The binder, a two-helix minibinder of 75 residues, covered a mostly helical surface of an HTH arsR-type domain-containing protein. Leucines, isoleucines and phenylalanines lay across this surface, with charged side chains around them.

Target sequence: MLEALFGNSTIEKILFTLLVYGEGYALGIAKTFNAPVNRIQQQLRRLENGGIVASRLIGKVRIYSLNPRYPFLKELQAFLTKAYEFIPEKEKEAYYRKRTRPRRAGKPL

Starting binder sequence: MEEEEEDEKSEILEIYEDLFEWLARTAEALMELLEEAIKSGNGEEIEEVKELIKLLAKLARKLAAEAEKMKKKQS

In silico complex, binder last:
Amino acid sequence: MLEALFGNSTIEKILFTLLVYGEGYALGIAKTFNAPVNRIQQQLRRLENGGIVASRLIGKVRIYSLNPRYPFLKELQAFLTKAYEFIPEKEKEAYYRKRTRPRRAGKPL
Amino acid sequence: MEEEEEDEKSEILEIYEDLFEWLARTAEALMELLEEAIKSGNGEEIEEVKELIKLLAKLARKLAAEAEKMKKKQS
Repeated sequence: MLEALFGNSTIEKILFTLLVYGEGYALGIAKTFNAPVNRIQQQLRRLENGGIVASRLIGKVRIYSLNPRYPFLKELQAFLTKAYEFIPEKEKEAYYRKRTRPRRAGKPL
Repeated sequence: MEEEEEDEKSEILEIYEDLFEWLARTAEALMELLEEAIKSGNGEEIEEVKELIKLLAKLARKLAAEAEKMKKKQS
């Protein structure tokens, strides 16, 4: 139904994951969307090089998040938050199993 | 580890090109969605899609200004 609107690109999958969970890692995102991890890593690296996301090592895992220093972060977040409302409920359940609202309950997992 | 300072400028411009392509495809899809909402007479959906288009335009304008600054710094 809304397949043409969102969910077609790796950029969208990464940005919505980071919006919903606050952070993410390449393997987890790749598993969620059944995508090659190398493609996810490449896109995360490009986003980091552009200053849109930032990363840190936490234990053995590199964790990515939206960069709080990015000058257009508010505009990006506002757009993504509104766009998320257009994602079908079954897609939210399939890819964003946790709550669809910004809560930090599952962060360490 | 290789130093890739020359590639840094190229990669930054490439990211903005990717973002503009994404924004353009999104705008096209939103225009189709708006047209569909108008045909079905769904006033609530029309308003929601218009708001999303407004947010997209604001983001696109800011990214365009940044990309122009990056081009001038290539000299």

All structures and binding outcomes here came from computation, and none was measured. Each step made replacements in the running best, initially the starting binder, and was compared with it.

## Step 1: Position 36

E36->R changed a helix 1 glutamate that had no stable contact with the target. Once it was introduced, the predicted interaction persisted essentially unaltered. The arginine hydrogen-bonded to the backbone of target M1, but a bond at an exposed chain end may be worth little. The replacement was not kept.

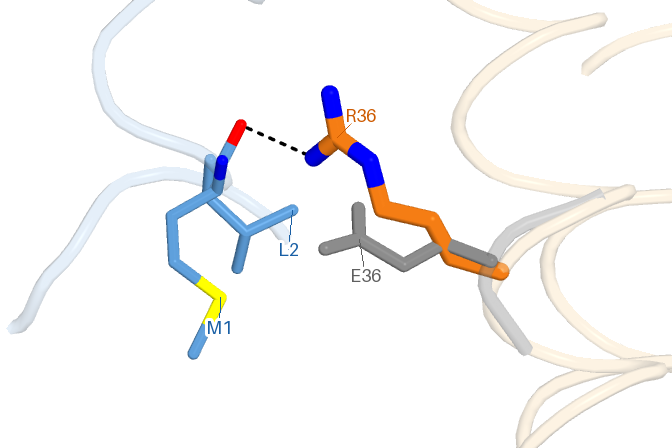
E36->R near target M1 and L2, with the old side chain gray, the new one orange and target residues blue. Dashes in these pictures mark polar contacts in a single prediction; some don't hold up in repeat predictions, and the text doesn't count them.

## Step 2: Position 52

L52->K replaced a helix 2 leucine nestled among target F6, F79, K82, A83 and F86. It greatly impaired predicted binding and was dropped. The model could no longer place the binder reliably, probably because burying a charge among phenylalanines strips it of water without offering compensation.

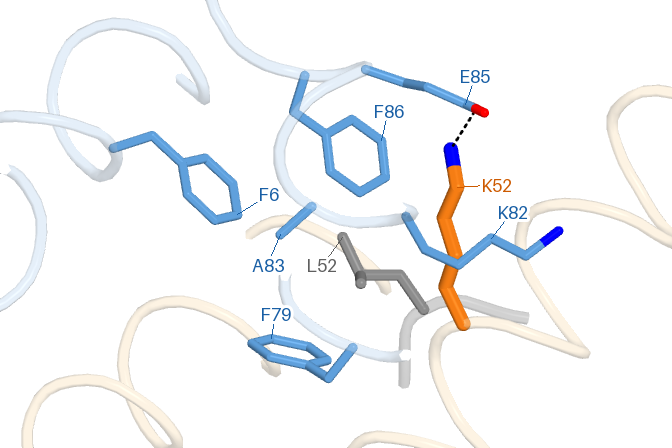
L52->K among target F6, F79, K82, A83 and F86.

## Step 3: Positions 30, 55, 59 and 62

Next came L30->E + L55->N + L59->I + K62->L. L30 grazed target L5, while on helix 2, L55 lay against target A78, F79 and K82, and L59 against target E75, L76 and F79. K62 touched target F72 and formed a salt bridge with target E75.

Predicted binding deteriorated sharply, and the set was discarded. No dependable pose emerged. Turning leucines polar plausibly removed hydrophobic contact, though no single replacement could be blamed from this step.

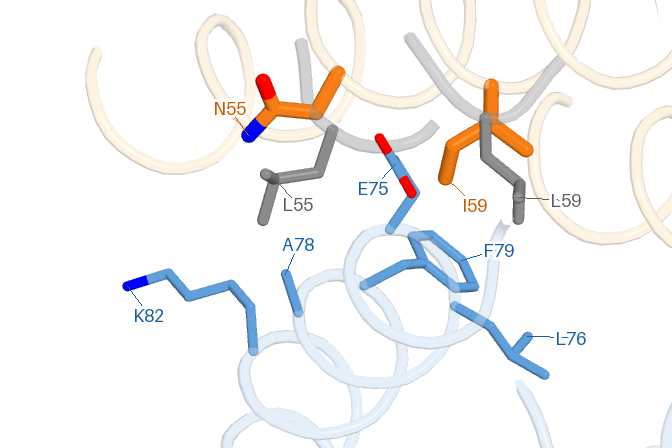
L59->I + L55->N, laid onto the earlier pose, beside target E75, L76, A78, F79 and K82.

## Step 4: Positions 62 and 63

K62->L + L63->M changed the lysine paired with target E75 and a neighboring leucine that brushed target Y70 and F72. The pair seemed neutral for predicted binding and was not kept. L62 still touched target F72 and E75, and M63 met target Y70. The lost salt bridge was apparently dispensable, or offset by the new packing.

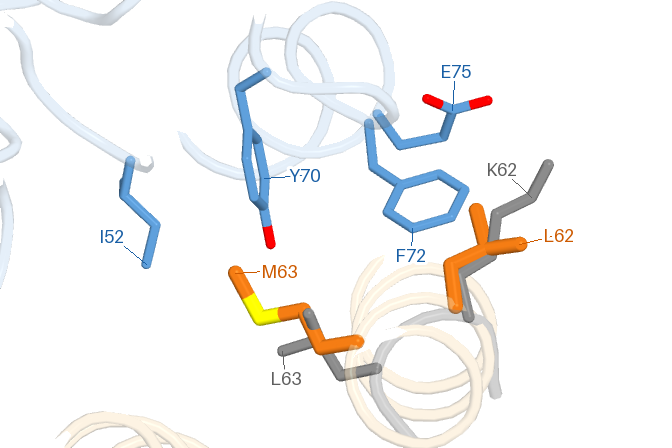
K62->L + L63->M beside target Y70, F72 and E75.

## Step 5: Positions 11 and 49

E11->D + V49->T altered a helix 1 glutamate hydrogen-bonded to target N49 and a helix 2 valine resting on target F86. Against the running best, the variant ranked higher for predicted binding and took its place. D11 had no lasting contact, T49 only skimmed target F86, and binder L63 settled against target Y70. These contacts did not readily explain the gain.

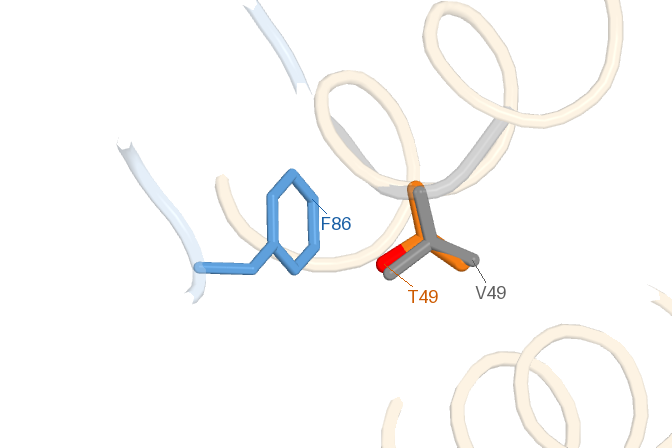
V49->T beside target F86.

## Step 6: Positions 16, 22, 29 and 62

This step combined Y16->T + W22->Y + A29->D + K62->P. Y16 hydrogen-bonded to target Y70 and the backbone of target G50. W22 lay against target I11, E12, L15 and F79, hydrogen-bonding to that glutamate. A29 grazed target L5, and K62 touched target F72 and E75.

Predicted binding improved, and all four were carried forward. T16 lost contact, while Y22 retained target I11 and E12, including the hydrogen bond. D29 pressed on target L5, and P62 on target F72. Tyrosine probably suited this partly polar patch by combining a ring with a hydrogen-bond donor, but credit could not be divided among the four.

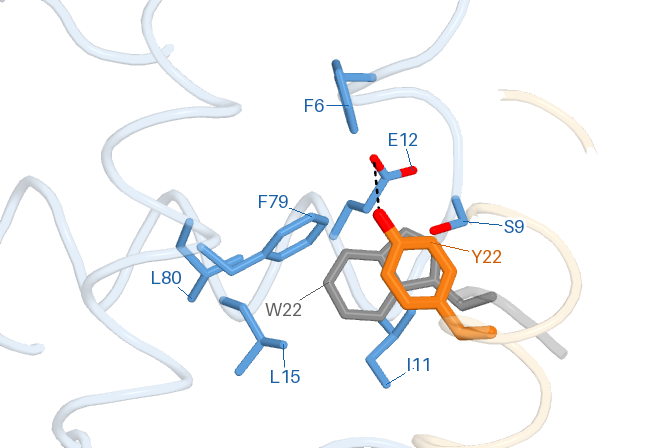
W22->Y near target I11, E12, L15 and F79.

## Step 7: Positions 15, 45, 55 and 59

I15->L + E45->I + L55->A + L59->H spanned both helices. I15 sat against target R46, L47, G50 and I52, and E45 against target M1 and L2. L55 covered target A78, F79 and K82, and L59 touched target E75 and L76.

With these introduced, the modelled interaction weakened greatly, and the set was dropped. L15 of the binder lost contact, I45 kept only target M1, and A55 no longer reached target A78. H59 gained a hydrogen bond to target Y70, but binder E48 lost its salt bridge to target K82. Thinner packing on both helices was a likely cause.

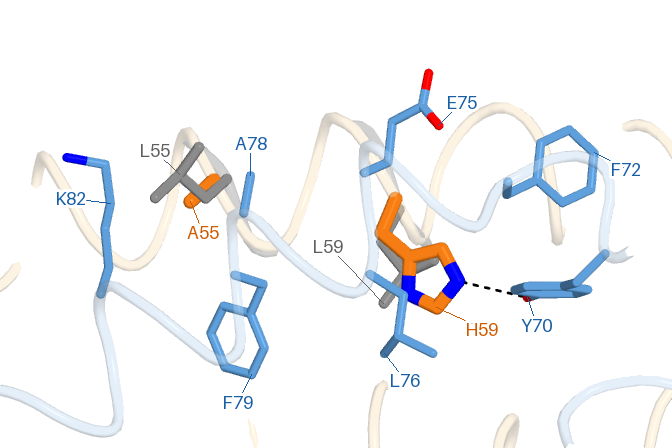
L59->H + L55->A near target Y70, E75, L76, A78, F79 and K82.

## Step 8: Positions 33 and 48

In L33->R + E48->N, the helix 1 leucine had touched target M1 and L2. The helix 2 glutamate had paired with target K82 and touched target F86, close to the like charge of target E85.

The pair hardly moved predicted binding and was not kept. R33 lay against target L5 and F86, while N48 hydrogen-bonded to target K82. Losing an attraction and a repulsion together may have evened out.

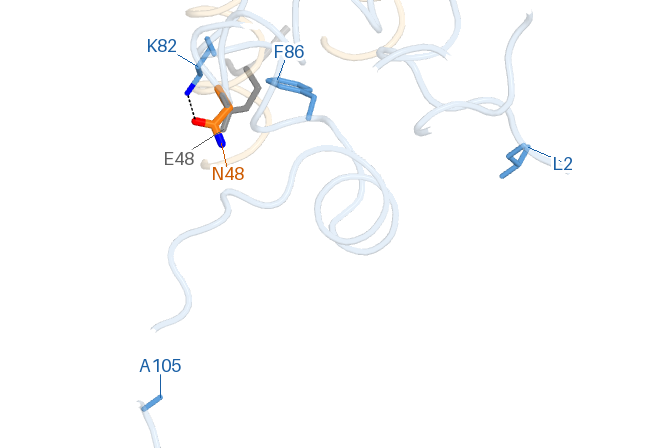
E48->N beside target K82 and F86.

## Step 9: Positions 2 and 58

E2->D + K58->R changed a residue with no stable target contact and one that just reached target E75. Predicted binding held steady, and the running best stood. D2 and R58 behaved like their predecessors, as suited charge-preserving replacements outside the main interface.

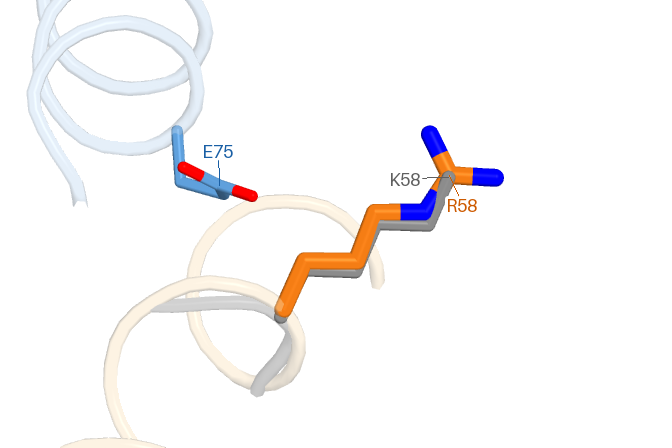
K58->R near target E75.

## Step 10: Positions 4, 22, 52 and 66

E4->D + E66->Q + Y22->F + L52->P followed. E4 had no regular contact, and E66 brushed target F72. Y22 touched target I11 and hydrogen-bonded to target E12, while L52 filled the site formed by target L2, F6, F79, K82, A83 and F86.

The set appeared to hurt predicted binding severely and was discarded. Q66 leaned on target F72, and F22 met target F6, E12 and F79 without a hydrogen bond. P52 retained only target K82 and F86. Proline, short and disruptive within helices, was the likeliest culprit, though it was not isolated.

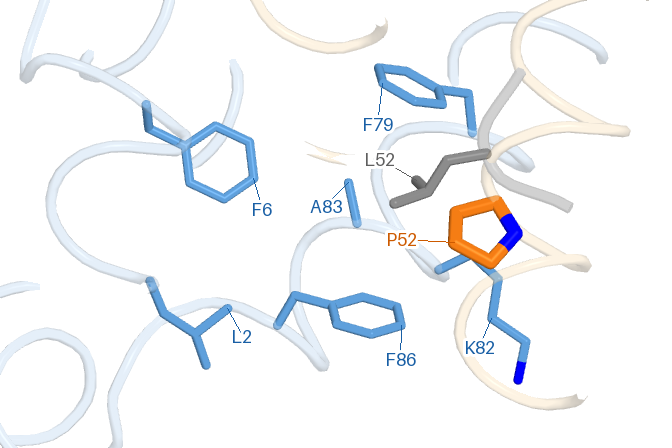
L52->P among target L2, F6, F79, K82, A83 and F86.

## Step 11: Positions 14, 51, 52 and 62

E14->F + E51->V + L52->E + P62->I changed a salt-bridge partner of target R46, a glutamate against target K82, the leucine among the target's phenylalanines, and the proline on target F72. The variant ranked far below the running best for predicted binding and was dropped. Its placement was uncertain. A buried charge at 52 would echo step 2, although the other replacements may have contributed.

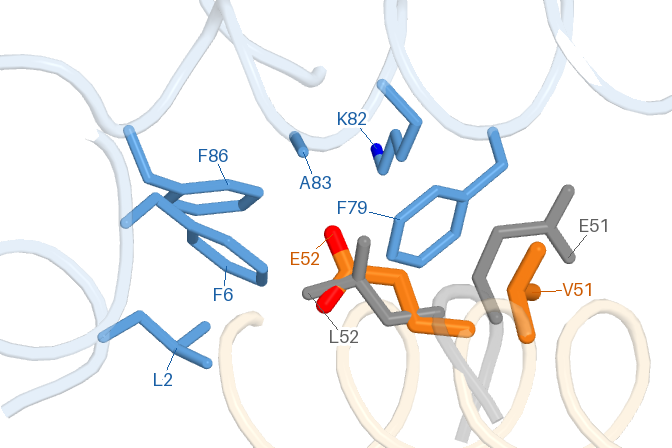
L52->E + E51->V, laid onto the earlier pose, near target F6, F79, K82 and F86.

## Step 12: Positions 2, 4, 22 and 26

E2->Y + E4->W + Y22->I + T26->M all fell on helix 1. Neither glutamate had steady contact, Y22 engaged target I11 and E12, and T26 skimmed target L5, F6 and F79.

Predicted binding deteriorated, so none was kept. The new aromatics found no partner, while M26 reached target F6, E12 and F79. I22 preserved the packing but could not hydrogen-bond to target E12, which may have cost more than M26 added.

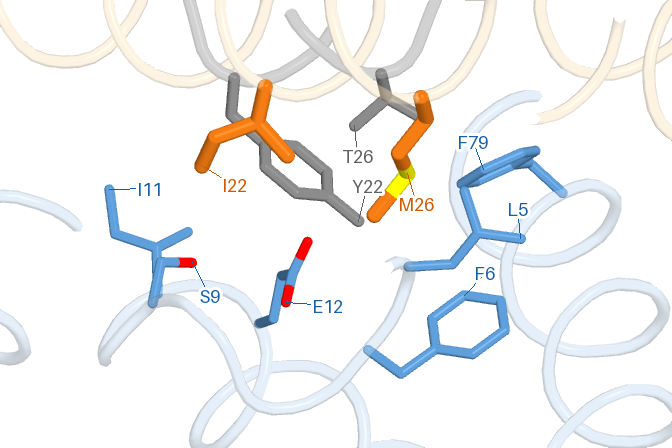
Y22->I + T26->M near target F6, I11, E12 and F79.

## Step 13: Positions 56 and 62

L56->R + P62->F replaced helix 2 residues resting on target F79 and F72, respectively. Once they were introduced, the predicted interaction weakened drastically, and both were dropped. No reliable pose remained. Position 62 had accommodated lysine, leucine and proline, so suspicion fell more on the charge beside target F79, though phenylalanine's bulk could also have mattered.

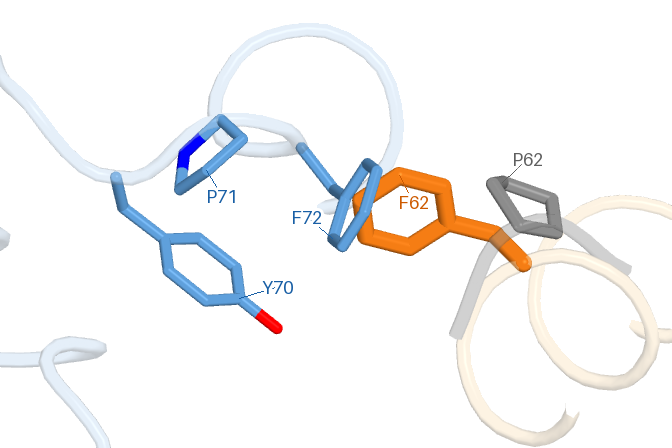
P62->F, laid onto the earlier pose, beside target Y70, P71 and F72.

## Step 14: Position 55

L55->N, now alone, replaced the leucine covering target A78, F79 and K82. It severely impaired predicted binding and was not kept. The binder had no credible placement. Together with the alanine in step 7, this suggested that the site needed a sizeable nonpolar side chain, and that asparagine here could have accounted for step 3.

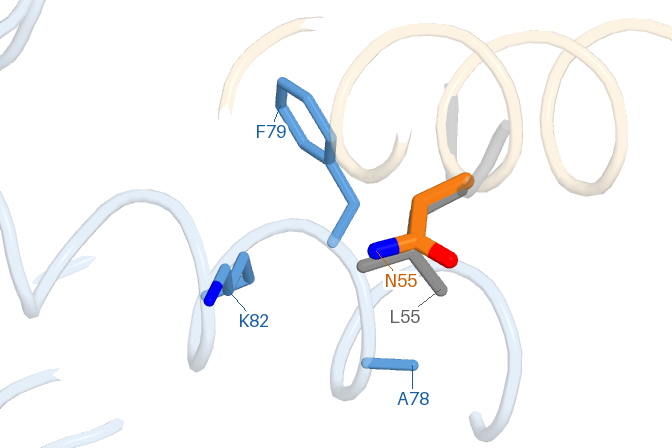
L55->N, laid onto the earlier pose, beside target A78, F79 and K82.

## Step 15: Position 63

L63->M changed a helix 2 leucine lying against target F72. Predicted binding improved, and the variant became the running best. M63 kept that contact, and binder L19 regained one with target I11. Flexible methionine may have fitted the ring better, although the same replacement had brought no net gain alongside K62->L in step 4.

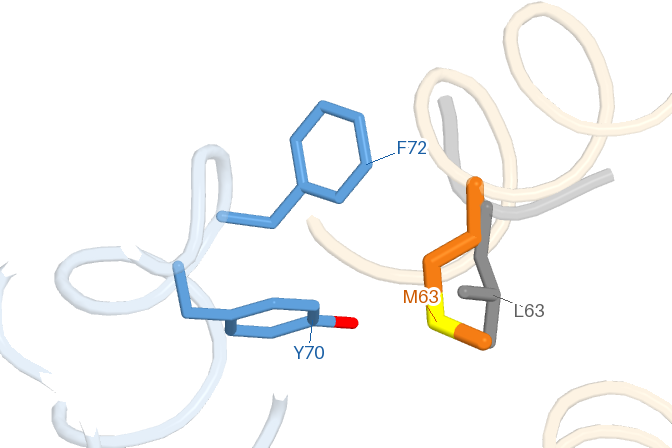
L63->M beside target Y70 and F72.

## Step 16: Positions 19, 23, 29 and 45

In L19->F + L23->E + D29->K + E45->M, the old L19 touched target I11 and D29 touched target L5. L23 grazed target F79, and E45 grazed target M1 and L2.

The set seemed to hurt predicted binding badly and was discarded. F19 shifted to target L15 and I52, and K29 hydrogen-bonded to the backbone of target L5. E23 and M45 had no stable contact, and binder L33 and L52 lost target L2. Crowding at 19 or charge near target F79 could have been responsible.

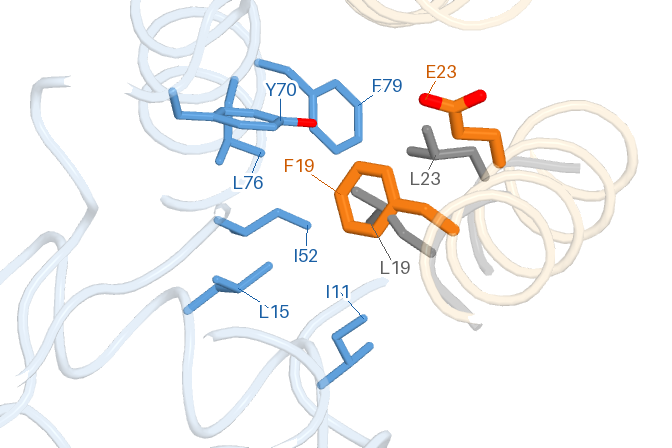
L19->F + L23->E near target I11, L15, I52 and F79.

## What the predictions favored

The overall best came from step 15 and carried E11->D + Y16->T + W22->Y + A29->D + V49->T + K62->P + L63->M. Its predicted binding far exceeded that of the start, with a confidently modelled interface.

Final binder sequence: MEEEEEDEKSDILEITEDLFEYLARTAEDLMELLEEAIKSGNGEEIEETKELIKLLAKLARPMAAEAEKMKKKQS

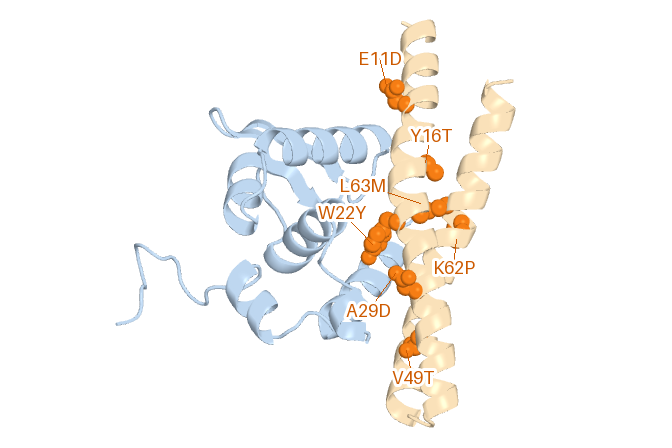
The final complex, with the target pale blue, the binder pale orange and side chains differing from the start as orange spheres.

Above all, the predictions favored leucines at binder positions 52 and 55, against target F79 and its neighbors. Leucines at 56 and 59 extended that stripe, though they were changed only in groups. Methionine was preferred at 63, on target F72.

On helix 1, the best design held I15 against target R46 and L47, L19 against target I11, and a hydrogen-bonding aromatic at 22 facing target E12. The salt bridge from D18 to target R46 was never tested. Binder positions 2, 33, 36, 48 and 58 tolerated polar replacements without a net predicted gain. The things to avoid were charge or proline at 52, a small or polar side chain at 55, and probably charge anywhere else against target F79.